User: The target is the Fe2+/Zn2+ uptake regulation protein.

Target sequence: MEEIRHRLDAHGVKFTPQRYCLMAFLMENEGHPTAAEIFDGVNRLDPRSSRATVYRNLKDMVEAGLVREVAVEGRSARFDAKGIPHHHFICDKCGGVENMTWFDVPRPPAGAVGDRVVREYELILRGLCSSCVAASPTLSVRTGGISTG

Starting minibinder sequence: LPRYSNGGPSPYRPLLPREEALFVARDTIADLRFFLRSGRLTGEQRRAAREIIRRAQDVLRDPTNLYEGVEDVIELFKDYFSDEQAADLLAER

Structure prediction before any mutation:
């Protein structure tokens, strides 16, 4: 409870029970829920949740930097409120988004960044998840996955 | 000092897929009709509720600009109905 209040305050988002409930759902959820899944989860906790309230608060939290939107082309956006750095894997076939524990990646050369101010970076891996590889007769005989790049 | 972050908002993207945007319009109409029957709205809120309903109905009738229309509905709803008031009203249902 105190962590959620602290995060709301740190990002300039005024506390309401509805915003707390939304954050609690996101922080407890190990996946990357869509906006609809967020509403369903919040509505189970508080059945009087308005869709308009939940979706507007979600948008406000994304704009405040409290919640991160992971966009997948052609699919519903997914959301993440974890406070620790991590990477993402996106399955091209099923559209699933998985957390990957942070691992260091080479920093871009200073010349490549130039005069830009870099505030954040992330690695996004794209390809086929384990389930989709197992369902593919051609790919499933090649254990160890397919590297994209 | 720059601080590490896993990301920021993605500007100018629709928050919701089409079917969920339609649900927002429908559910908002139902909620606001219930609010109007409650007798607990100010005059300003009653006028706003009727306008929001009208806009949501227009979006459902002609969804050419579905996402923009739903965004307007959500913004107006939040402008006139606080999170806590909306929850309190819905608790009466």
């Amino acid at each position: 409870m105190e962590e959620i209040r602290h995060r709301l305050d740190a990002h300039g988002v005024k506390f309401t029970p509805q915003r707390y409930c939304l954050m609690a759902f996101l922080m407890e959820n190990e996946g990357h829920p869509t906006a609809a899944e967020i509403f369903d989860g919040v509505n189970r906790l508080d059945p009087r949740s308005s869709r308009a309230t939940v979706y507007r608060n979600l948008k406000d939290m994304v704009e405040a930097g409290l919640v991160r939107e992971v966009a997948v082309e052609g699919r519903s956006a997914r959301f993440d409120a974890k406070g620790i750095p991590h990477h993402h894997f996106i399955c091209d076939k099923c559209g699933g988004v998985e957390n990957m524990t942070w691992f260091d990646v080479p920093r871009p050369p200073a010349g490549a960044v130039g005069d830009r101010v870099v505030r954040e970076y992330e690695l996004i891996l794209r390809g086929l998840c384990s389930s989709c590889v197992a369902a593919s007769p051609t790919l499933s005989v090649r254990t160890g996955g397919i590297s994209t790049g | 000092l720059p601080r590490y972050s896993n990301g920021g908002p993605s500007p100018y993207r629709p928050l919701l897929p089409r079917e969920e945007a339609l649900f927002v319009a429908r559910d908002t109409i139902a909620d606001l009709r219930f609010f109007l029957r409650s007798g607990r709205l100010t005059g300003e809120q009653r006028r706003a509720a009727r306008e929001i309903i009208r806009r949501a109905q227009d979006v459902l009738r002609d969804p050419t600009n579905l996402y923009e229309g739903v965004e307007d509905v959500i913004e107006l709803f939040k402008d006139y109905f606080s999170d806590e008031q909306a929850a309190d009203l819905l608790a009466e249902r």

Reply: All structures and binding outcomes here are computational estimates, and none has been measured.

User: What does R93Y do in the first trial?

Reply: It gives a predicted loss. Arg93, at the binder's C-terminus, has no steady contact with the target, yet with tyrosine there the binder cannot be placed reliably. The contacts do not explain why.

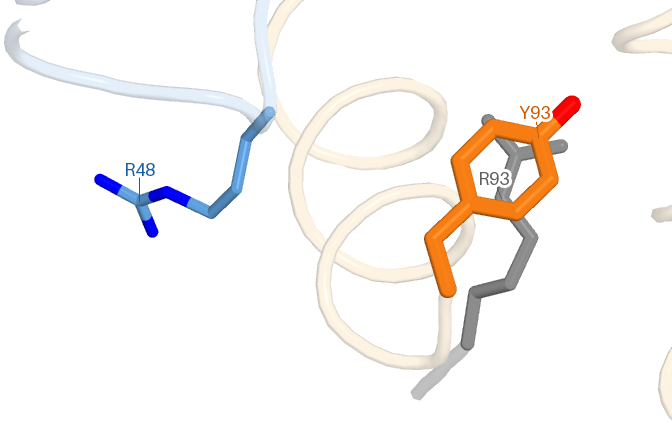
R93Y is shown with target Arg48, with the old side chain in gray, the new one in orange and the target residue in blue. In every panel, a dashed line is a polar contact in that particular model; some don't hold up in repeat predictions, and the text doesn't count them.

User: How about E20W, in helix 2?

Reply: The calculation disfavors it. Binder Glu20 rests against target Ala36, while the tryptophan variant has no dependable modelled position. The large ring may fit poorly, or the negative charge may be missed.

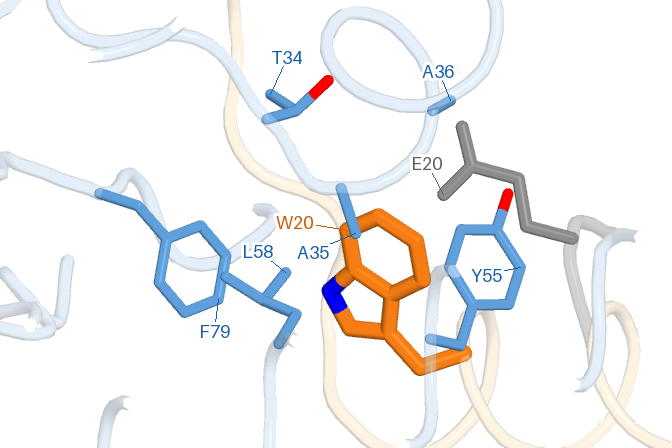
E20W is laid onto the earlier design's pose, with target Ala35, Ala36, Tyr55 and Phe79.

User: And I74K, in helix 4?

Reply: This is a predicted loss. Binder Ile74 lies against target Arg56, and with lysine the arrangement of the complex becomes uncertain. Replacing a hydrophobic contact with a positive charge beside an arginine plausibly causes repulsion.

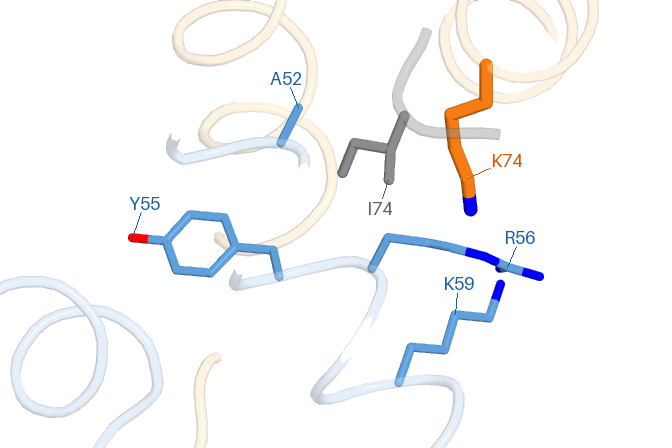
I74K is overlaid on the earlier design's pose, with target Ala52, Tyr55, Arg56 and Lys59.

User: What comes of E84D, in helix 5?

Reply: The prediction is about the same, so the starting design remains the best design so far. Binder Glu84 leans on target Pro17, whereas the shorter aspartate only grazes target Pro17 and Gln18. Close packing here seems to contribute little.

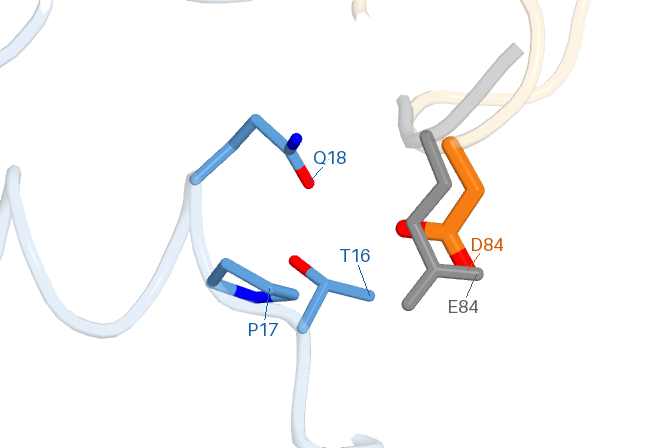
E84D is shown with target Thr16, Pro17 and Gln18.

User: What if E20R and D27L are made together in helix 2?

Reply: The pair is disfavored by the calculation. Beforehand, binder Glu20 touches target Ala36, and binder Asp27 forms a salt bridge with target Arg51. The variant's contacts are too uncertain to describe. Removing two acids and adding a base probably suits this positive patch poorly, though neither edit can be blamed alone.

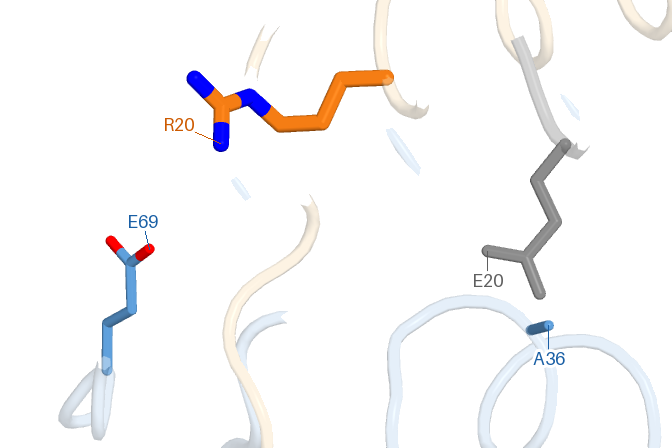
E20R is laid onto the earlier design's pose, with target Ala36 and Glu69.

User: How does F23R fare, in the same helix?

Reply: It brings a predicted gain and is carried forward in the best design so far. Binder Phe23 sits against target Arg51, and Arg23 keeps that contact despite bringing two positive charges close. Arginines can stack through their flat guanidinium groups, which might make the pairing tolerable, but the contacts offer no clear reason for a gain.

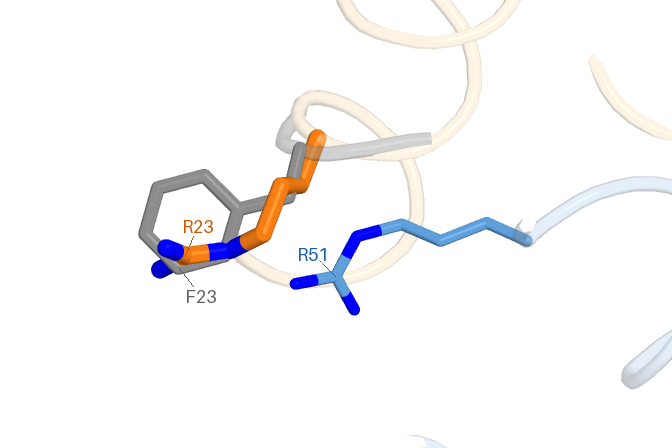
F23R is shown with target Arg51.

User: What about Y4R, in the opening loop, with L15W, in helix 1?

Reply: The calculation favors the pair, and both edits join F23R in the best design so far. Binder Tyr4 only brushes target Arg119 and Glu120, and Arg4 finds no lasting partner. Binder Leu15 contacts target Phe79, while Trp15 also reaches target Ala35, Tyr55 and Leu58. Fuller coverage of this largely hydrophobic patch is a plausible explanation, but the trial does not separate the two edits.

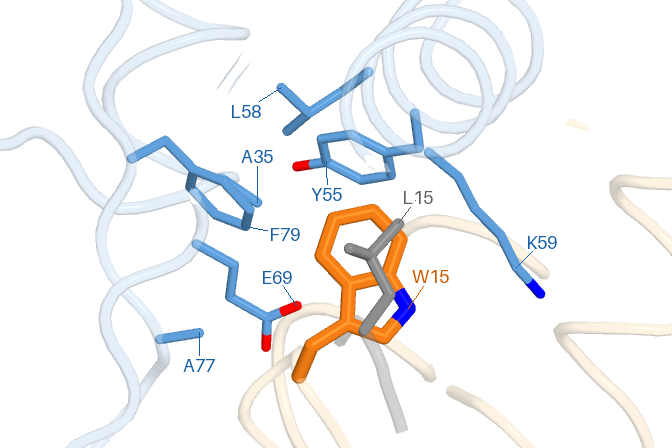
L15W is shown with target residues including Ala35, Tyr55, Leu58 and Phe79.

User: What happens with W15M?

Reply: The computed result hardly moves, and binder Trp15 stays. Methionine gives up target Ala35 and Tyr55, keeps Leu58 and Phe79, and adds Lys59. A long, flexible hydrophobic side chain apparently serves about as well as the aromatic ring.

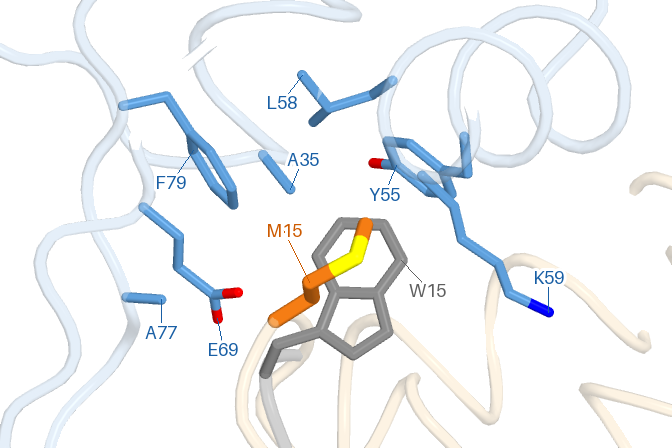
W15M is shown with target residues including Ala35, Tyr55, Leu58, Lys59 and Phe79.

User: And D27I?

Reply: It produces a large predicted loss. Binder Asp27 lies against target Arg51 and pairs with its charge, while the isoleucine variant cannot be positioned with confidence. Isoleucine cannot form that salt bridge, so this single edit suggests that the acid matters.

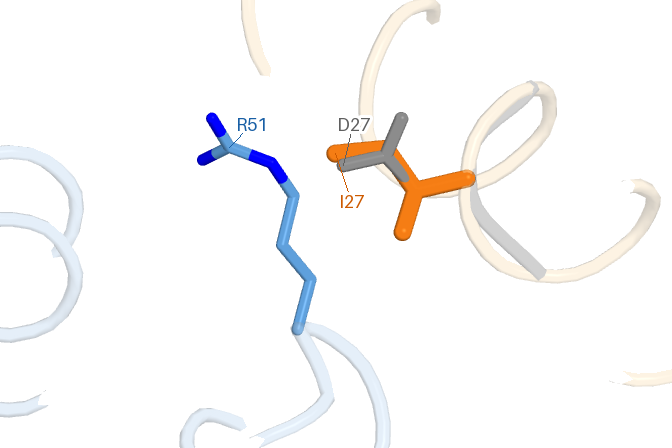
D27I is overlaid on the earlier design's pose, with target Arg51.

User: What does D31E do, one turn further along helix 2?

Reply: It is roughly neutral in the calculation and is not kept. Binder Asp31 hardly reaches target Ser50, whereas the longer glutamate meets it and makes a hydrogen bond. Meanwhile, binder Asp27 loses its packing against target Arg51, so the changes may offset each other.

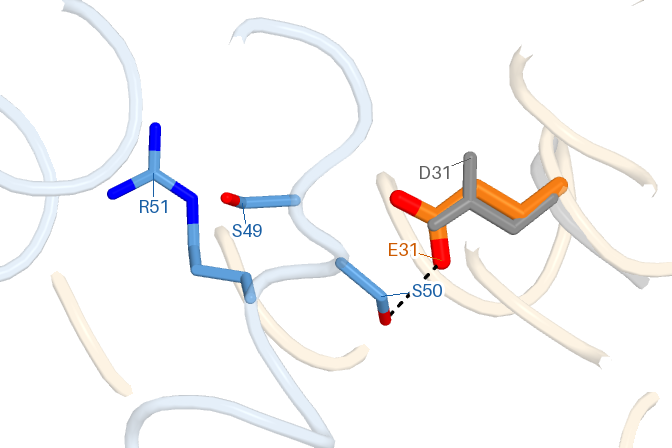
D31E is shown with target Ser49, Ser50 and Arg51.

User: How about L16P, in the loop after helix 1?

Reply: The calculation strongly disfavors it. Binder Leu16 nestles against target Tyr55, and no trustworthy arrangement emerges with proline. Proline has less hydrophobic reach and restricts the backbone, so it may both remove that contact and distort the loop beside binder Trp15.

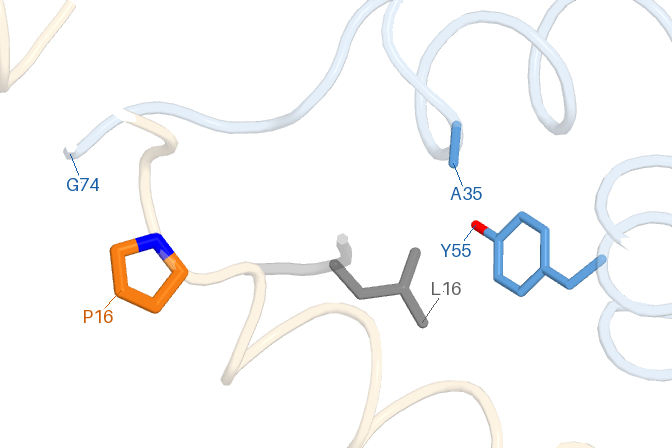
L16P is laid onto the earlier design's pose, with target Ala35, Tyr55 and Gly74.

User: What is the outcome of L90Y, in helix 5?

Reply: The outcome is a predicted loss. Binder Leu90 lies along a target loop at Arg48 and Ser50, and tyrosine keeps both contacts while adding target Ser49. Binder Asp27 loses its packing against target Arg51, but that also happens with the neutral D31E, so the cause is unclear. Touching more of the target does not guarantee a better prediction.

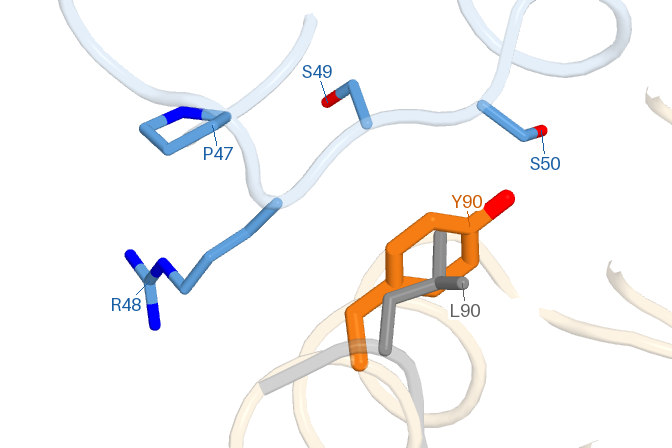
L90Y is shown with target Pro47, Arg48, Ser49 and Ser50.

User: And L16W together with E84F?

Reply: Together they are heavily disfavored by the calculation. Each binder position keeps its partner, with Trp16 against target Tyr55 and Phe84 against target Pro17. Elsewhere, binder Trp15 leaves target Ala35 and Tyr55 and picks up Val62, while binder Ile74 gains target Tyr55. The added bulk may shift how the binder sits, though the effect cannot be assigned to either edit.

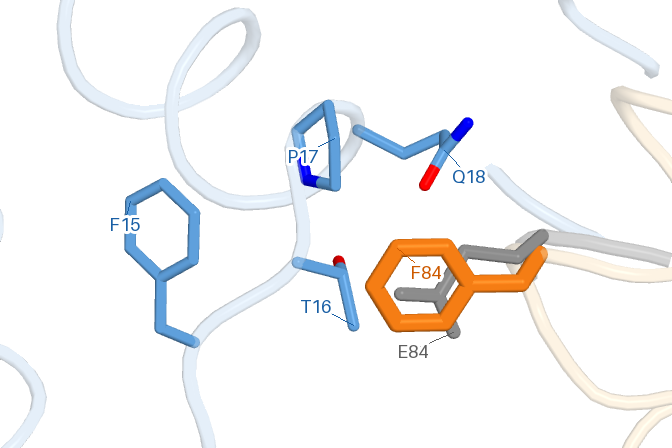
E84F is shown with target Phe15, Thr16, Pro17 and Gln18.

User: How does D27E fare?

Reply: It leaves the prediction essentially level, and binder Asp27 is retained. Glutamate preserves both the packing and the salt bridge with target Arg51. Set beside D27I and the pair containing D27L, this suggests that negative charge matters more here than exact length.

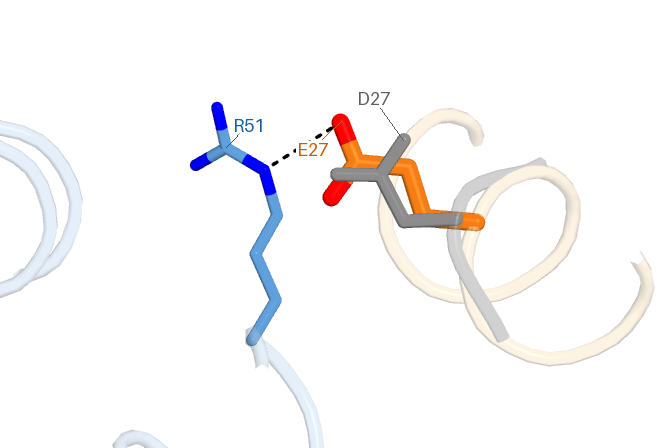
D27E is shown with target Arg51.

User: What about D83S, in helix 5?

Reply: A large predicted loss follows. Binder Asp83 hydrogen-bonds to target Thr16 and Asn57, forms a salt bridge with target Arg19, and fits against target Thr16, Gln18 and Thr53. Serine retains only the Gln18 contact. Being shorter and uncharged, it probably cannot hold this polar network together.

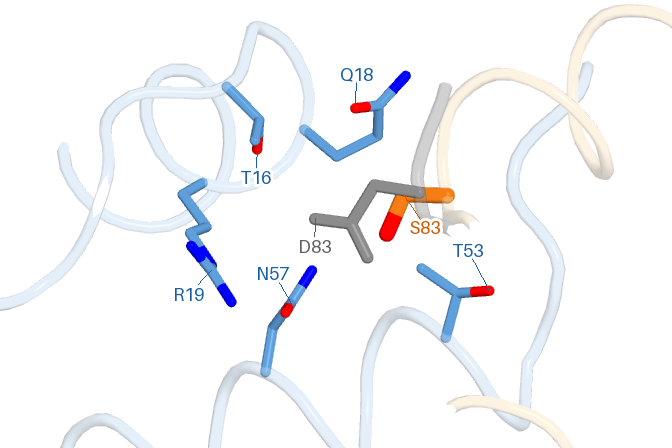
D83S is shown with target Thr16, Gln18, Arg19, Thr53 and Asn57.

User: What comes of P14N, in helix 1?

Reply: It gives a large predicted gain and becomes part of the best design so far. Binder Pro14 has no consistent target contact, whereas Asn14 makes a hydrogen bond from its main chain to that of target Ala77. Replacing proline restores a backbone NH and frees the chain, which may matter more than the asparagine side chain itself.

Nearby, binder Pro11 now meets target Lys59, and binder Tyr12 settles against target Tyr55 and hydrogen-bonds to its backbone. These additions appear to outweigh the packing lost between binder Trp15 and target Tyr55, and between binder Asp27 and target Arg51.

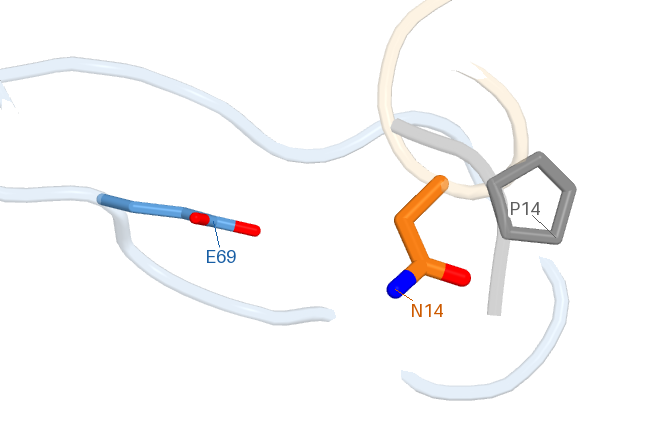
P14N is shown with target Glu69.

User: And D79V, in helix 4?

Reply: The calculation shows no appreciable change, and the edit is left out. Binder Asp79 only skims target Arg56, and valine makes no persistent contact, as might be expected at the edge of an interface.

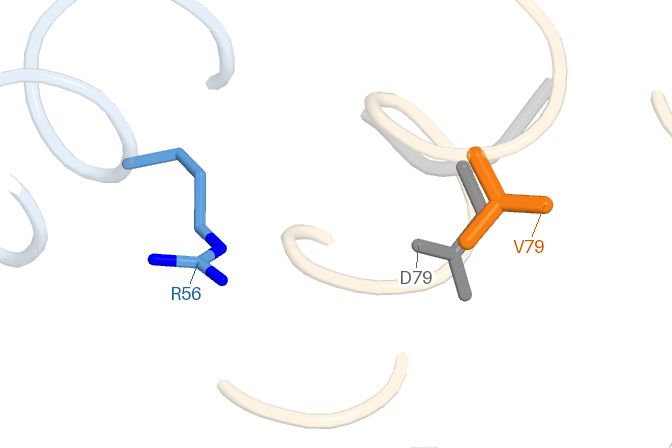
D79V is shown with target Arg56.

User: Which design is best overall?

Reply: It is the one carrying Y4R, P14N, L15W and F23R. It shows a large predicted gain over the start, and its interface is modelled with confidence.

Final sequence: LPRRSNGGPSPYRNWLPREEALRVARDTIADLRFFLRSGRLTGEQRRAAREIIRRAQDVLRDPTNLYEGVEDVIELFKDYFSDEQAADLLAER

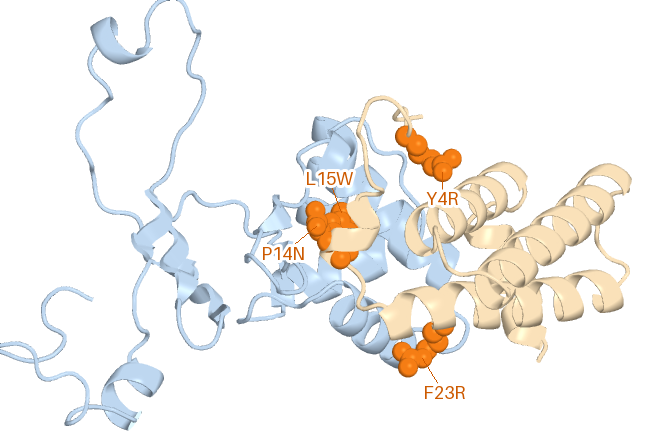
The whole final complex is shown with the target in pale blue, the binder in pale orange and the side chains that differ from the start as orange spheres.

User: What does this target want from a binder?

Reply: The predictions favor acids facing the target's basic residues. The clearest cases are binder Asp83, in the network around target Thr16, Arg19 and Asn57, and either aspartate or glutamate at binder position 27, opposite target Arg51. In the final model, binder Glu20 also pairs with target Arg51 and hydrogen-bonds to target Tyr55. Binder Glu71 and Glu75 add salt bridges at target Lys59 and Arg56, though no trial tests them.

They also favor hydrophobic contacts along the target helix that holds Tyr55. That means tryptophan or methionine at binder position 15, between target Leu58 and the neighboring strand's Phe79, with binder Leu16 against target Tyr55 and binder Ile74 against target Ala52 and Arg56. Asparagine is preferred to proline at binder position 14, probably for backbone pairing with target Ala77. Arginine is preferred to phenylalanine at binder position 23, for no clear reason.

On the binder, the predictions weigh against removing the acids at positions 20, 27 and 83, placing lysine at 74 or proline at 16, and introducing tyrosine at 90 or 93 or large aromatics at 16 and 84 together.